# Side-Chain Substitutions in a Nanobody Designed Against a LexA Domain Protein

The target was the LexA repressor DNA-binding domain-containing protein from Thermus.

Target sequence: MTLSFLASLTAKRQETLKAFLVFLAREGRFPTGQELARTMGINPDSVWYRLRALSREGLVSRKGGVYTLTEKGLATVQALGSSVWKDDEEVQKALRLLGYGGAAEDKR

Starting nanobody, numbered sequentially like the target: QVQLVESGGALVQPGGSLRLSCAASGFVSLTLSMRWYRQAPGKEREWVAGILIFLGKTSYEDSVEGRFTISRDDARNTVYLQMNSLKPEDTAVYYCTKLALIEGGTRIKRYWGQGTQVTVSS

This is the structural model for those sequences.
Amino acid sequence: MTLSFLASLTAKRQETLKAFLVFLAREGRFPTGQELARTMGINPDSVWYRLRALSREGLVSRKGGVYTLTEKGLATVQALGSSVWKDDEEVQKALRLLGYGGAAEDKR
Amino acid sequence: QVQLVESGGALVQPGGSLRLSCAASGFVSLTLSMRWYRQAPGKEREWVAGILIFLGKTSYEDSVEGRFTISRDDARNTVYLQMNSLKPEDTAVYYCTKLALIEGGTRIKRYWGQGTQVTVSS
């Protein structure tokens, strides 16, 4: 993962990746396209364009009716969380719930 | 089925060192993060250290920073906790946890080990 690649991500792609991270942390699973659109507050036609762009970059993949982050996508959101999104409270909460950094309580 | 097994817990003198291991067995598609927790008698379980798998970034609870080091051996699917300058207050059962992708990468699940006892005699 290079700084050049992270700098190349548009605001719309970053917002869409952020929605994936937040949904995953909240729900414990990846979203459908409709769920992602609802999470972002945009219409489904707009989210299709977003998903197509992320898929072409190798960040997102469709599996069984849901859209997942690929290994590259997971690495990208982690890198953004440590840099561009370091002061974004929602993102930092999501990262903590996913086990990154300080204590979110883990239940058995 | 994934299982986590901690090892390396022992009785040591204050100022001593131990290395804990957390080995994962069974098939696991993708690990997102790993953490160490500890629980002393009569106290709530507390977070000790964590590692972000893709970035390799580590983080520590304040009282162990500088003394404990978390590391990973990807080839052996094992995470370590090197504990130096041990103190009686480090006495606890130490647990590792793993957050992983399951069901073809569509869901996440957290796994816990059974724990390993560390005792630092005063």
């Amino acid at each position: 993962m290079t700084l050049s690649f992270l700098a190349s991500l548009t605001a719309k792609r970053q917002e869409t990746l952020k929605a994936f991270l937040v949904f995953l942390a909240r729900e414990g699973r990846f979203p459908t396209g409709q769920e992602l659109a609802r999470t972002m507050g945009i219409n489904p036609d707009s989210v299709w364009y977003r998903l197509r762009a992320l898929s072409r970059e190798g960040l997102v993949s469709r599996k069984g009716g849901v859209y997942t982050l690929t290994e590259k996508g997971l690495a990208t959101v982690q890198a953004l969380g440590s840099s561009v999104w370091k002061d974004d409270e929602e993102v930092q909460k999501a990262l903590r719930l996913l086990g990154y950094g300080g204590a979110a309580e883990d239940k058995r | 089925q994934v299982q986590l097994v901690e090892s390396g817990g022992a009785l040591v003198q204050p100022g001593g060192s131990l290395r804990l291991s957390c080995a994962a067995s069974g098939f696991v598609s993708l690990t997102l993060s790993m953490r160490w927790y500890r629980q002393a008698p009569g106290k709530e379980r507390e977070w000790v250290a964590g590692i972000l798998i893709f970035l390799g970034k580590t983080s520590y609870e304040d009282s162990v920073e500088g003394r404990f080091t978390i590391s990973r051996d990807d080839a052996r699917n094992t995470v370590y906790l090197q504990m130096n300058s041990l103190k009686p207050e480090d006495t606890a059962v130490y647990y590792c946890t793993k957050l992983a992708l399951i069901e073809g990468g569509t869901r996440i699940k957290r796994y816990w080990g059974q724990g390993t006892q560390v005792t630092v005699s005063s």

All structures here were modeled, so every effect on binding is a prediction rather than a measurement.

## 1. L52F/T106I

The nanobody substitutions L52F/T106I were predicted to improve binding. In CDR2, the larger phenylalanine kept leucine's contact with target Y100 and also reached Q78. In CDR3, isoleucine preserved the backbone hydrogen bond to target F30 and offered target V66 a more hydrophobic neighbor than threonine. Either change could have supplied the gain, and both were carried forward in the incumbent, the best design so far.

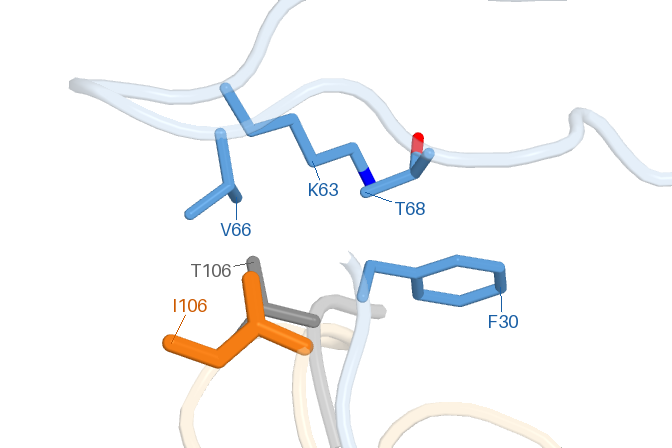
T106I, with the old side chain in gray, the new one in orange and target F30, K63, V66 and T68 in blue. Each close-up shows one of several predicted models, with close polar atoms joined by dashes; the text goes by what most predictions agree on, which may be fewer bonds.

## 2. R35S/L99S

Predicted affinity fell with R35S/L99S. In CDR1, R35 had hydrogen-bonded to the target backbone at R96, G99 and G101 and formed a salt bridge with target D106. The short serine kept only the G99 bond, and binder Y37 and R110 also lost their polar links to D106. In CDR3, S99 replaced packing against target L98 with a hydrogen bond to its backbone. A few new contacts elsewhere apparently did not compensate.

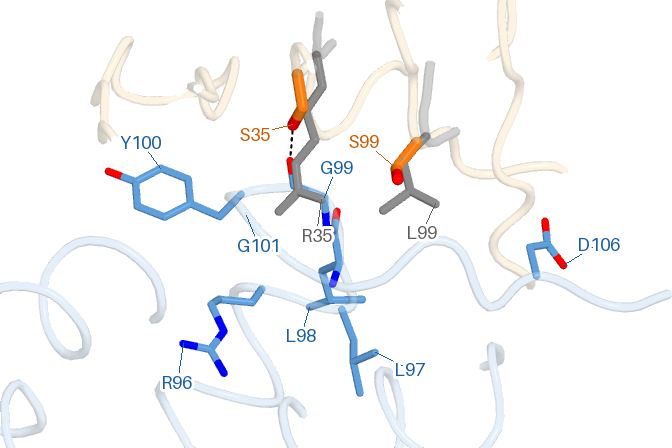
R35S/L99S beside target R96, L98, G99, G101 and D106.

## 3. S33H

With S33H, computed binding went down sharply. This CDR1 serine had rested against target G99 and hydrogen-bonded to the backbone of target L98. The variant could not be placed reliably on the target, so its contacts were unknown. A histidine ring was probably too bulky for a position so close to the target's main chain.

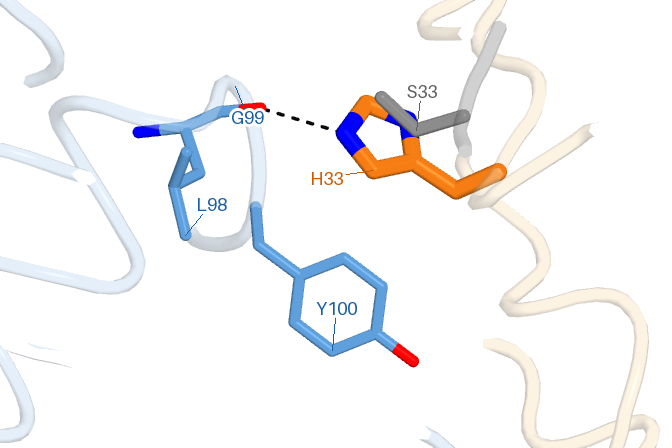
S33H with target L98, G99 and Y100.

## 4. F52I/L99V

F52I/L99V left predicted affinity about the same. Binder I52 still touched target Q78 and Y100, and binder V99 still met target L98. Elsewhere, binder I108 gained contact with L98, while contacts with target L74, A79 and G101 disappeared. Both positions seemed to tolerate a smaller hydrophobic side chain, at least together, but the incumbent was retained.

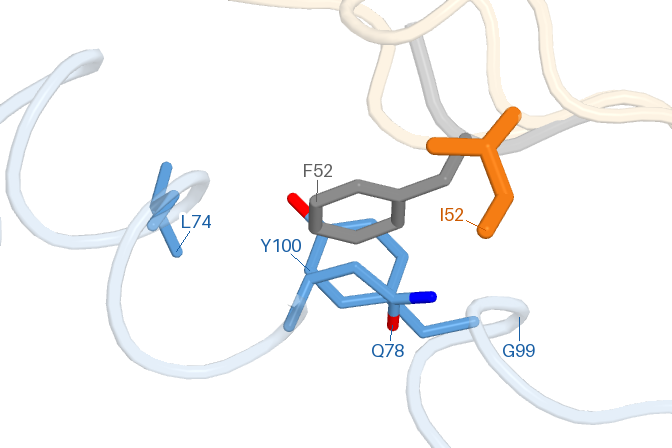
F52I among target L74, Q78, G99 and Y100.

## 5. R110Q

The predicted effect of R110Q was neutral, and it was not adopted. The CDR3 arginine had lain against target D106 in a salt bridge, whereas glutamine only grazed target E105 and K107. Binder R35 also lost its bridge to D106 and its hydrogen bonds to target G99 and G101. These polar contacts apparently contributed little net benefit, perhaps because water competes well for such groups.

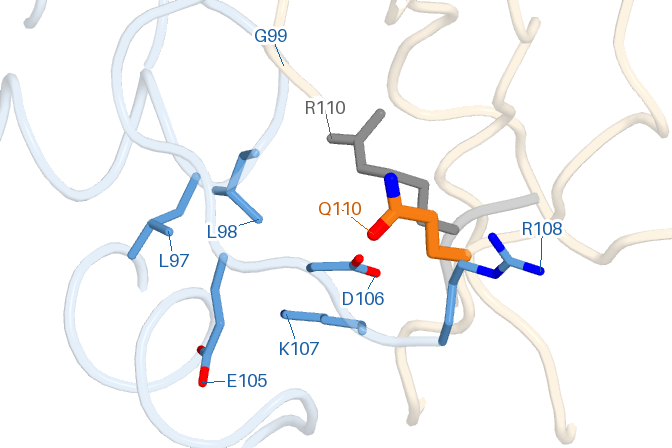
R110Q near target E105, D106, K107 and R108.

## 6. L30F/S33I

L30F/S33I was predicted to impair binding severely. In the incumbent's CDR1, L30 touched target E71 and S33 sat against target L98 and G99. No dependable model of the new complex emerged. Crowding at position 33 would fit the earlier histidine result, although a contribution from L30F could not be excluded.

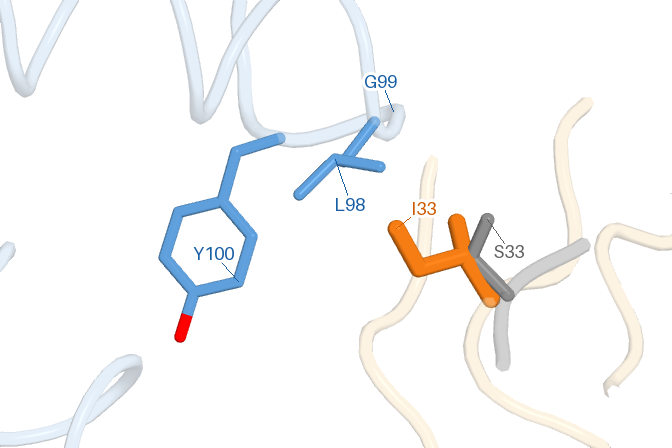
S33I alongside target L98, G99 and Y100.

## 7. R35D/G104W

Predicted affinity fell steeply with R35D/G104W. Aspartate lost the arginine's hydrogen bonds and salt bridge, and scarcely reached target G99 and Y100. The nanobody shifted, separating its S33 from target L98 and G99 and breaking the bond from its Y37 to target D106. In CDR3, W104 merely brushed target K63, as glycine had. A short, negative side chain near acidic D106 was the likelier cause, but the pair did not isolate it.

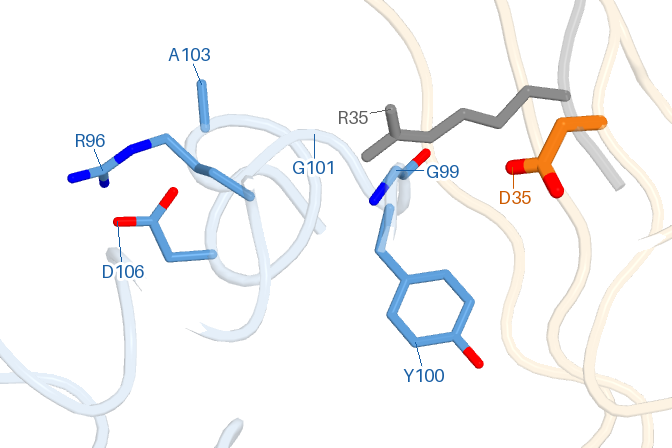
R35D with target R96, G99, Y100, G101 and D106.

## 8. I106L/I108V

The CDR3 pair I106L/I108V had a strongly negative predicted effect. Binder I106 and I108 had made backbone hydrogen bonds to target F30 and G28, respectively, with I106 touching target V66 and I108 touching target L24. The variant had no trustworthy binding geometry, leaving the cause unresolved. Even substitutions that preserve hydrophobicity change shape, which may matter where two backbones pair closely.

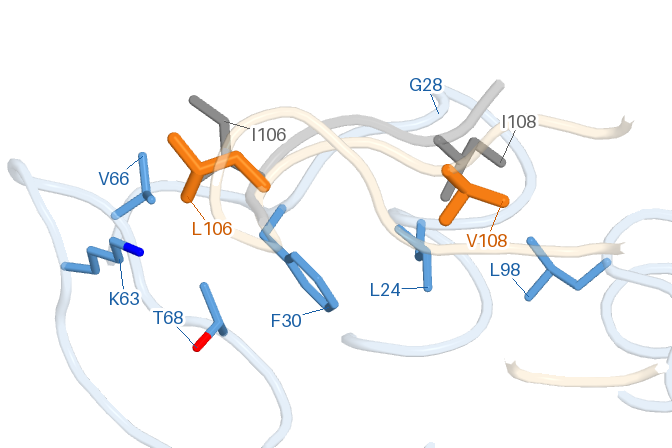
I106L/I108V amid target L24, G28, F30, V66 and L98.

## 9. G105V

G105V was predicted to diminish binding greatly. The CDR3 glycine had made only glancing contact with target F30 and T68, and the variant yielded no reliable complex, so contacts did not explain the loss. Glycine permits backbone angles that valine disfavors, and the loop may have needed them to position its neighbors.

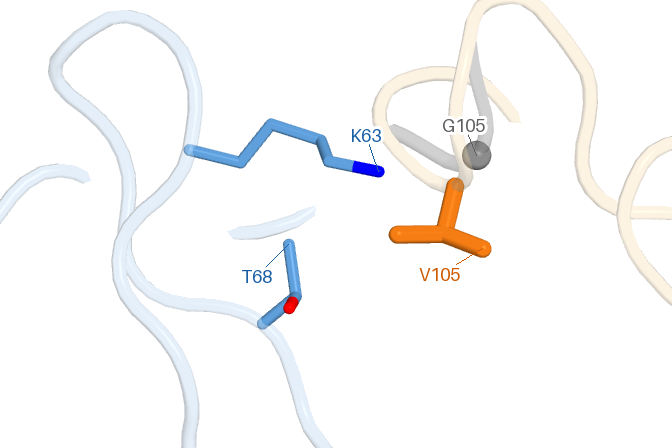
G105V near target K63 and T68.

## 10. F54I

Computed binding went up with F54I. In CDR2, phenylalanine had spanned E71, L74 and A75 on a target helix, and isoleucine kept the latter two. Binder R107 gained contact with target R29, although binder S33 and R35 lost hydrogen bonds to target L98 and G99, respectively, and binder L55 left target A79. These changes did not readily explain the gain, but the compact side chain may have suited the helix better. This variant became the incumbent.

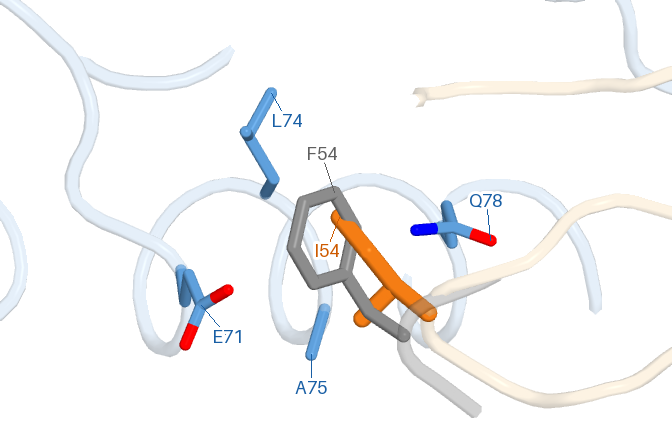
F54I beside target E71, L74, A75 and Q78.

## 11. R107F

Predicted affinity held steady with R107F. Phenylalanine lay against target R29 as the CDR3 arginine had, while binder R35 lost its salt bridge to target D106 and binder I106 lost contact with target K63. Removing a positive charge beside R29 thus brought no net advantage, and arginine stayed.

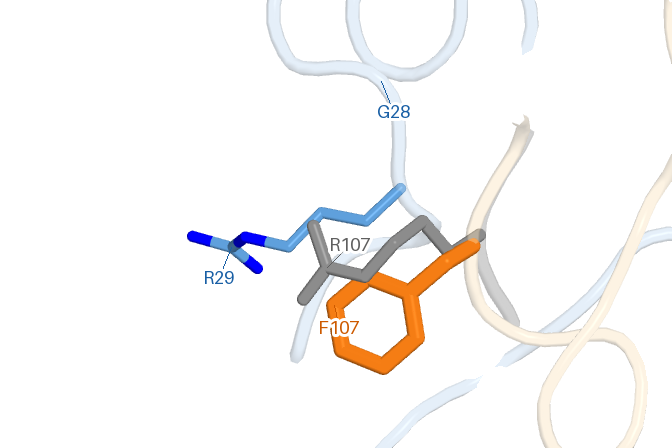
R107F with target G28 and R29.

## 12. I106V

I106V made little difference to computed binding. Valine kept the backbone hydrogen bond to target F30 and the contact with V66, but no longer reached K63. Binder F52 meanwhile picked up target L98. Isoleucine's extra carbon appeared dispensable, though the incumbent remained unchanged.

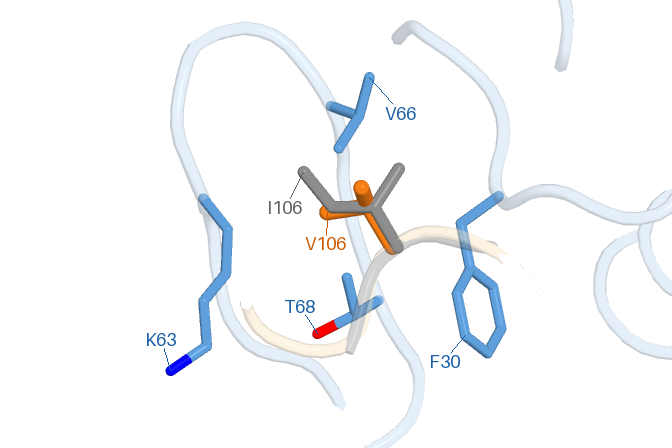
I106V beside target F30, K63, V66 and T68.

## 13. L99E

The predicted effect of L99E was negative. Binder L99 had nestled against target L98, which glutamate hardly touched, and the salt bridge between binder R35 and target D106 also disappeared. Together with the variants containing serine and valine here, this suggested that position 99 favored a nonpolar partner for the target leucine.

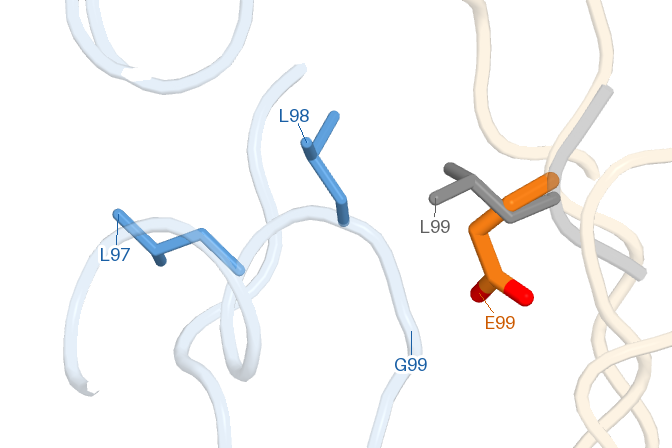
L99E with target L97, L98 and G99.

## 14. R107D

Computed binding went far down with R107D. The binder arginine had lain against target R29, so an opposite charge might have seemed attractive, yet no credible complex was obtained. Because phenylalanine had been tolerated, the position probably needed a side chain large enough to lie along R29 more than it needed a complementary charge.

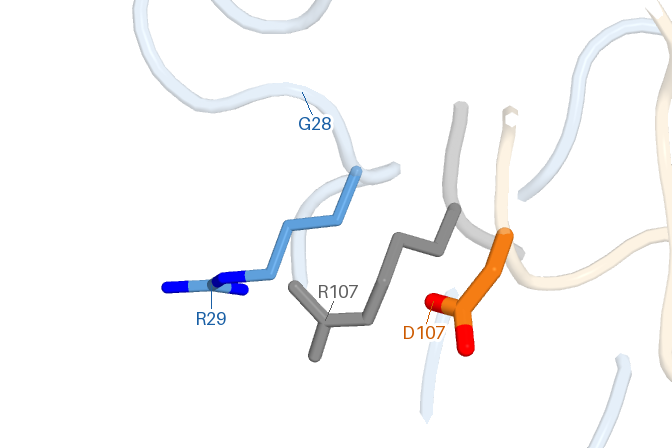
R107D next to target G28 and R29.

## 15. L32F

L32F was predicted to impair binding substantially. The CDR1 phenylalanine retained leucine's contact with target L74 and added L98, and binder S33 regained its hydrogen bond to that residue. However, binder L101 lost contact with target F30. The ring may have disturbed neighboring CDR3 packing, though the contacts alone did not account for so large a loss.

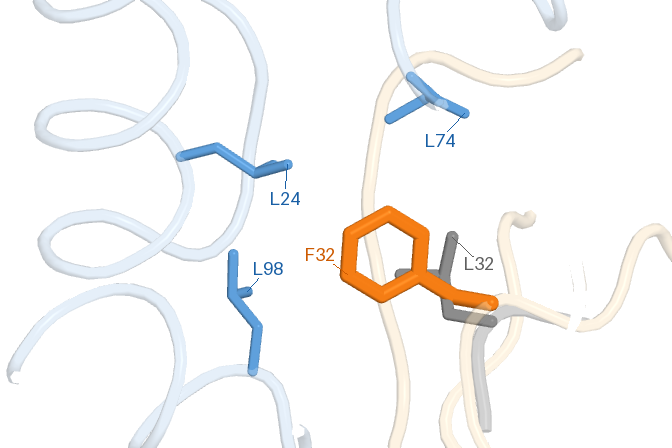
L32F among target L24, L74 and L98.

## 16. F52H/K57Y

With F52H/K57Y in CDR2, predicted affinity fell sharply. Histidine added hydrogen bonds to the target backbone at G99 and Y100 but gave up phenylalanine's contact with Q78. Binder K57 had leaned on target Y100, whereas tyrosine only skimmed Q78. Binder S33 and I106 also lost contact with target G99 and K63, respectively. The new bonds apparently could not replace the lost packing, and neither substitution could be blamed alone.

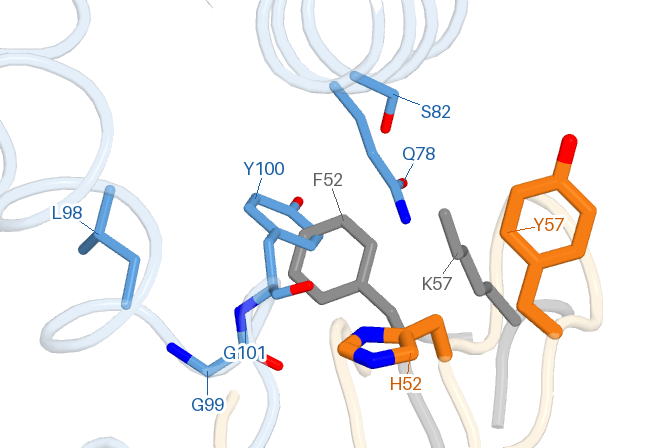
F52H/K57Y with target Q78, G99, Y100 and G101.

## 17. G104D/I108L

G104D/I108L was predicted to boost binding. Where glycine had hardly reached target K63, aspartate settled against it and formed a salt bridge. Binder L108 preserved the contacts with target L24 and G28, including the backbone hydrogen bond, and extended to target L98. Charge pairing and fuller hydrophobic packing were both plausible contributors, and both substitutions entered the incumbent.

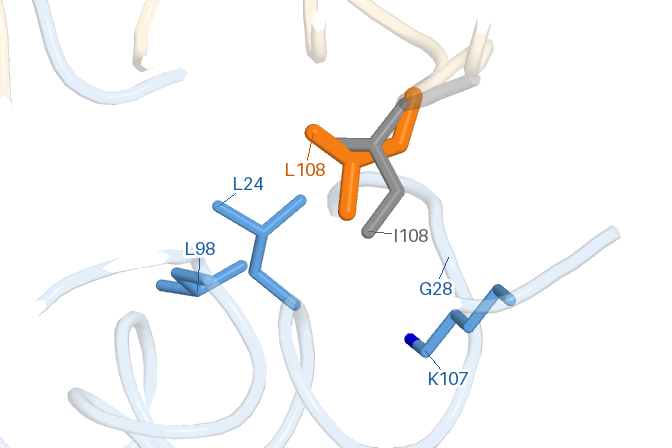
I108L amid target L24, G28, L98 and K107.

## The Resulting Design and the Target's Preferences

The best design carried L52F/F54I/G104D/T106I/I108L. Its predicted binding was far better than that of the starting nanobody, and its interface was modeled with confidence.

Final sequence: QVQLVESGGALVQPGGSLRLSCAASGFVSLTLSMRWYRQAPGKEREWVAGIFIILGKTSYEDSVEGRFTISRDDARNTVYLQMNSLKPEDTAVYYCTKLALIEDGIRLKRYWGQGTQVTVSS

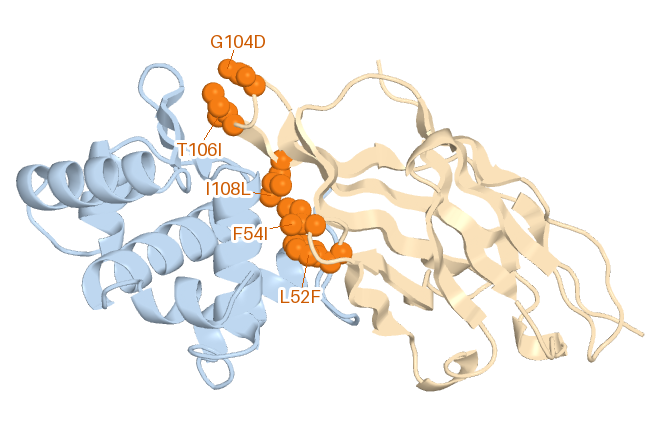
The final complex, with the target in pale blue, the nanobody in pale orange and side chains that differ from the start as orange spheres.

The predictions favored a CDR3 that paired its backbone with target G28 and F30, supported by aliphatic side chains: isoleucine or valine at 106 and leucine at 108, the latter tested together with an aspartate at 104 facing target K63. They also favored glycine at binder position 105, a large residue at 107 and a nonpolar residue at 99 against target L98.

In CDR2, the preferred residues were hydrophobic at 52, between target Q78 and Y100, and isoleucine at 54, against target L74 and A75. In CDR1, a small serine at 33 and a long, positive arginine at 35 suited the target backbone around G99, although individual polar contacts could be lost without penalty.

The predictions argued against added bulk at binder positions 32, 33 and 105, and against acidic residues at 99 and 107. Shortening R35, and the pairs I106L/I108V and F52H/K57Y, were also disfavored, with the caution that this evidence came only from double substitutions.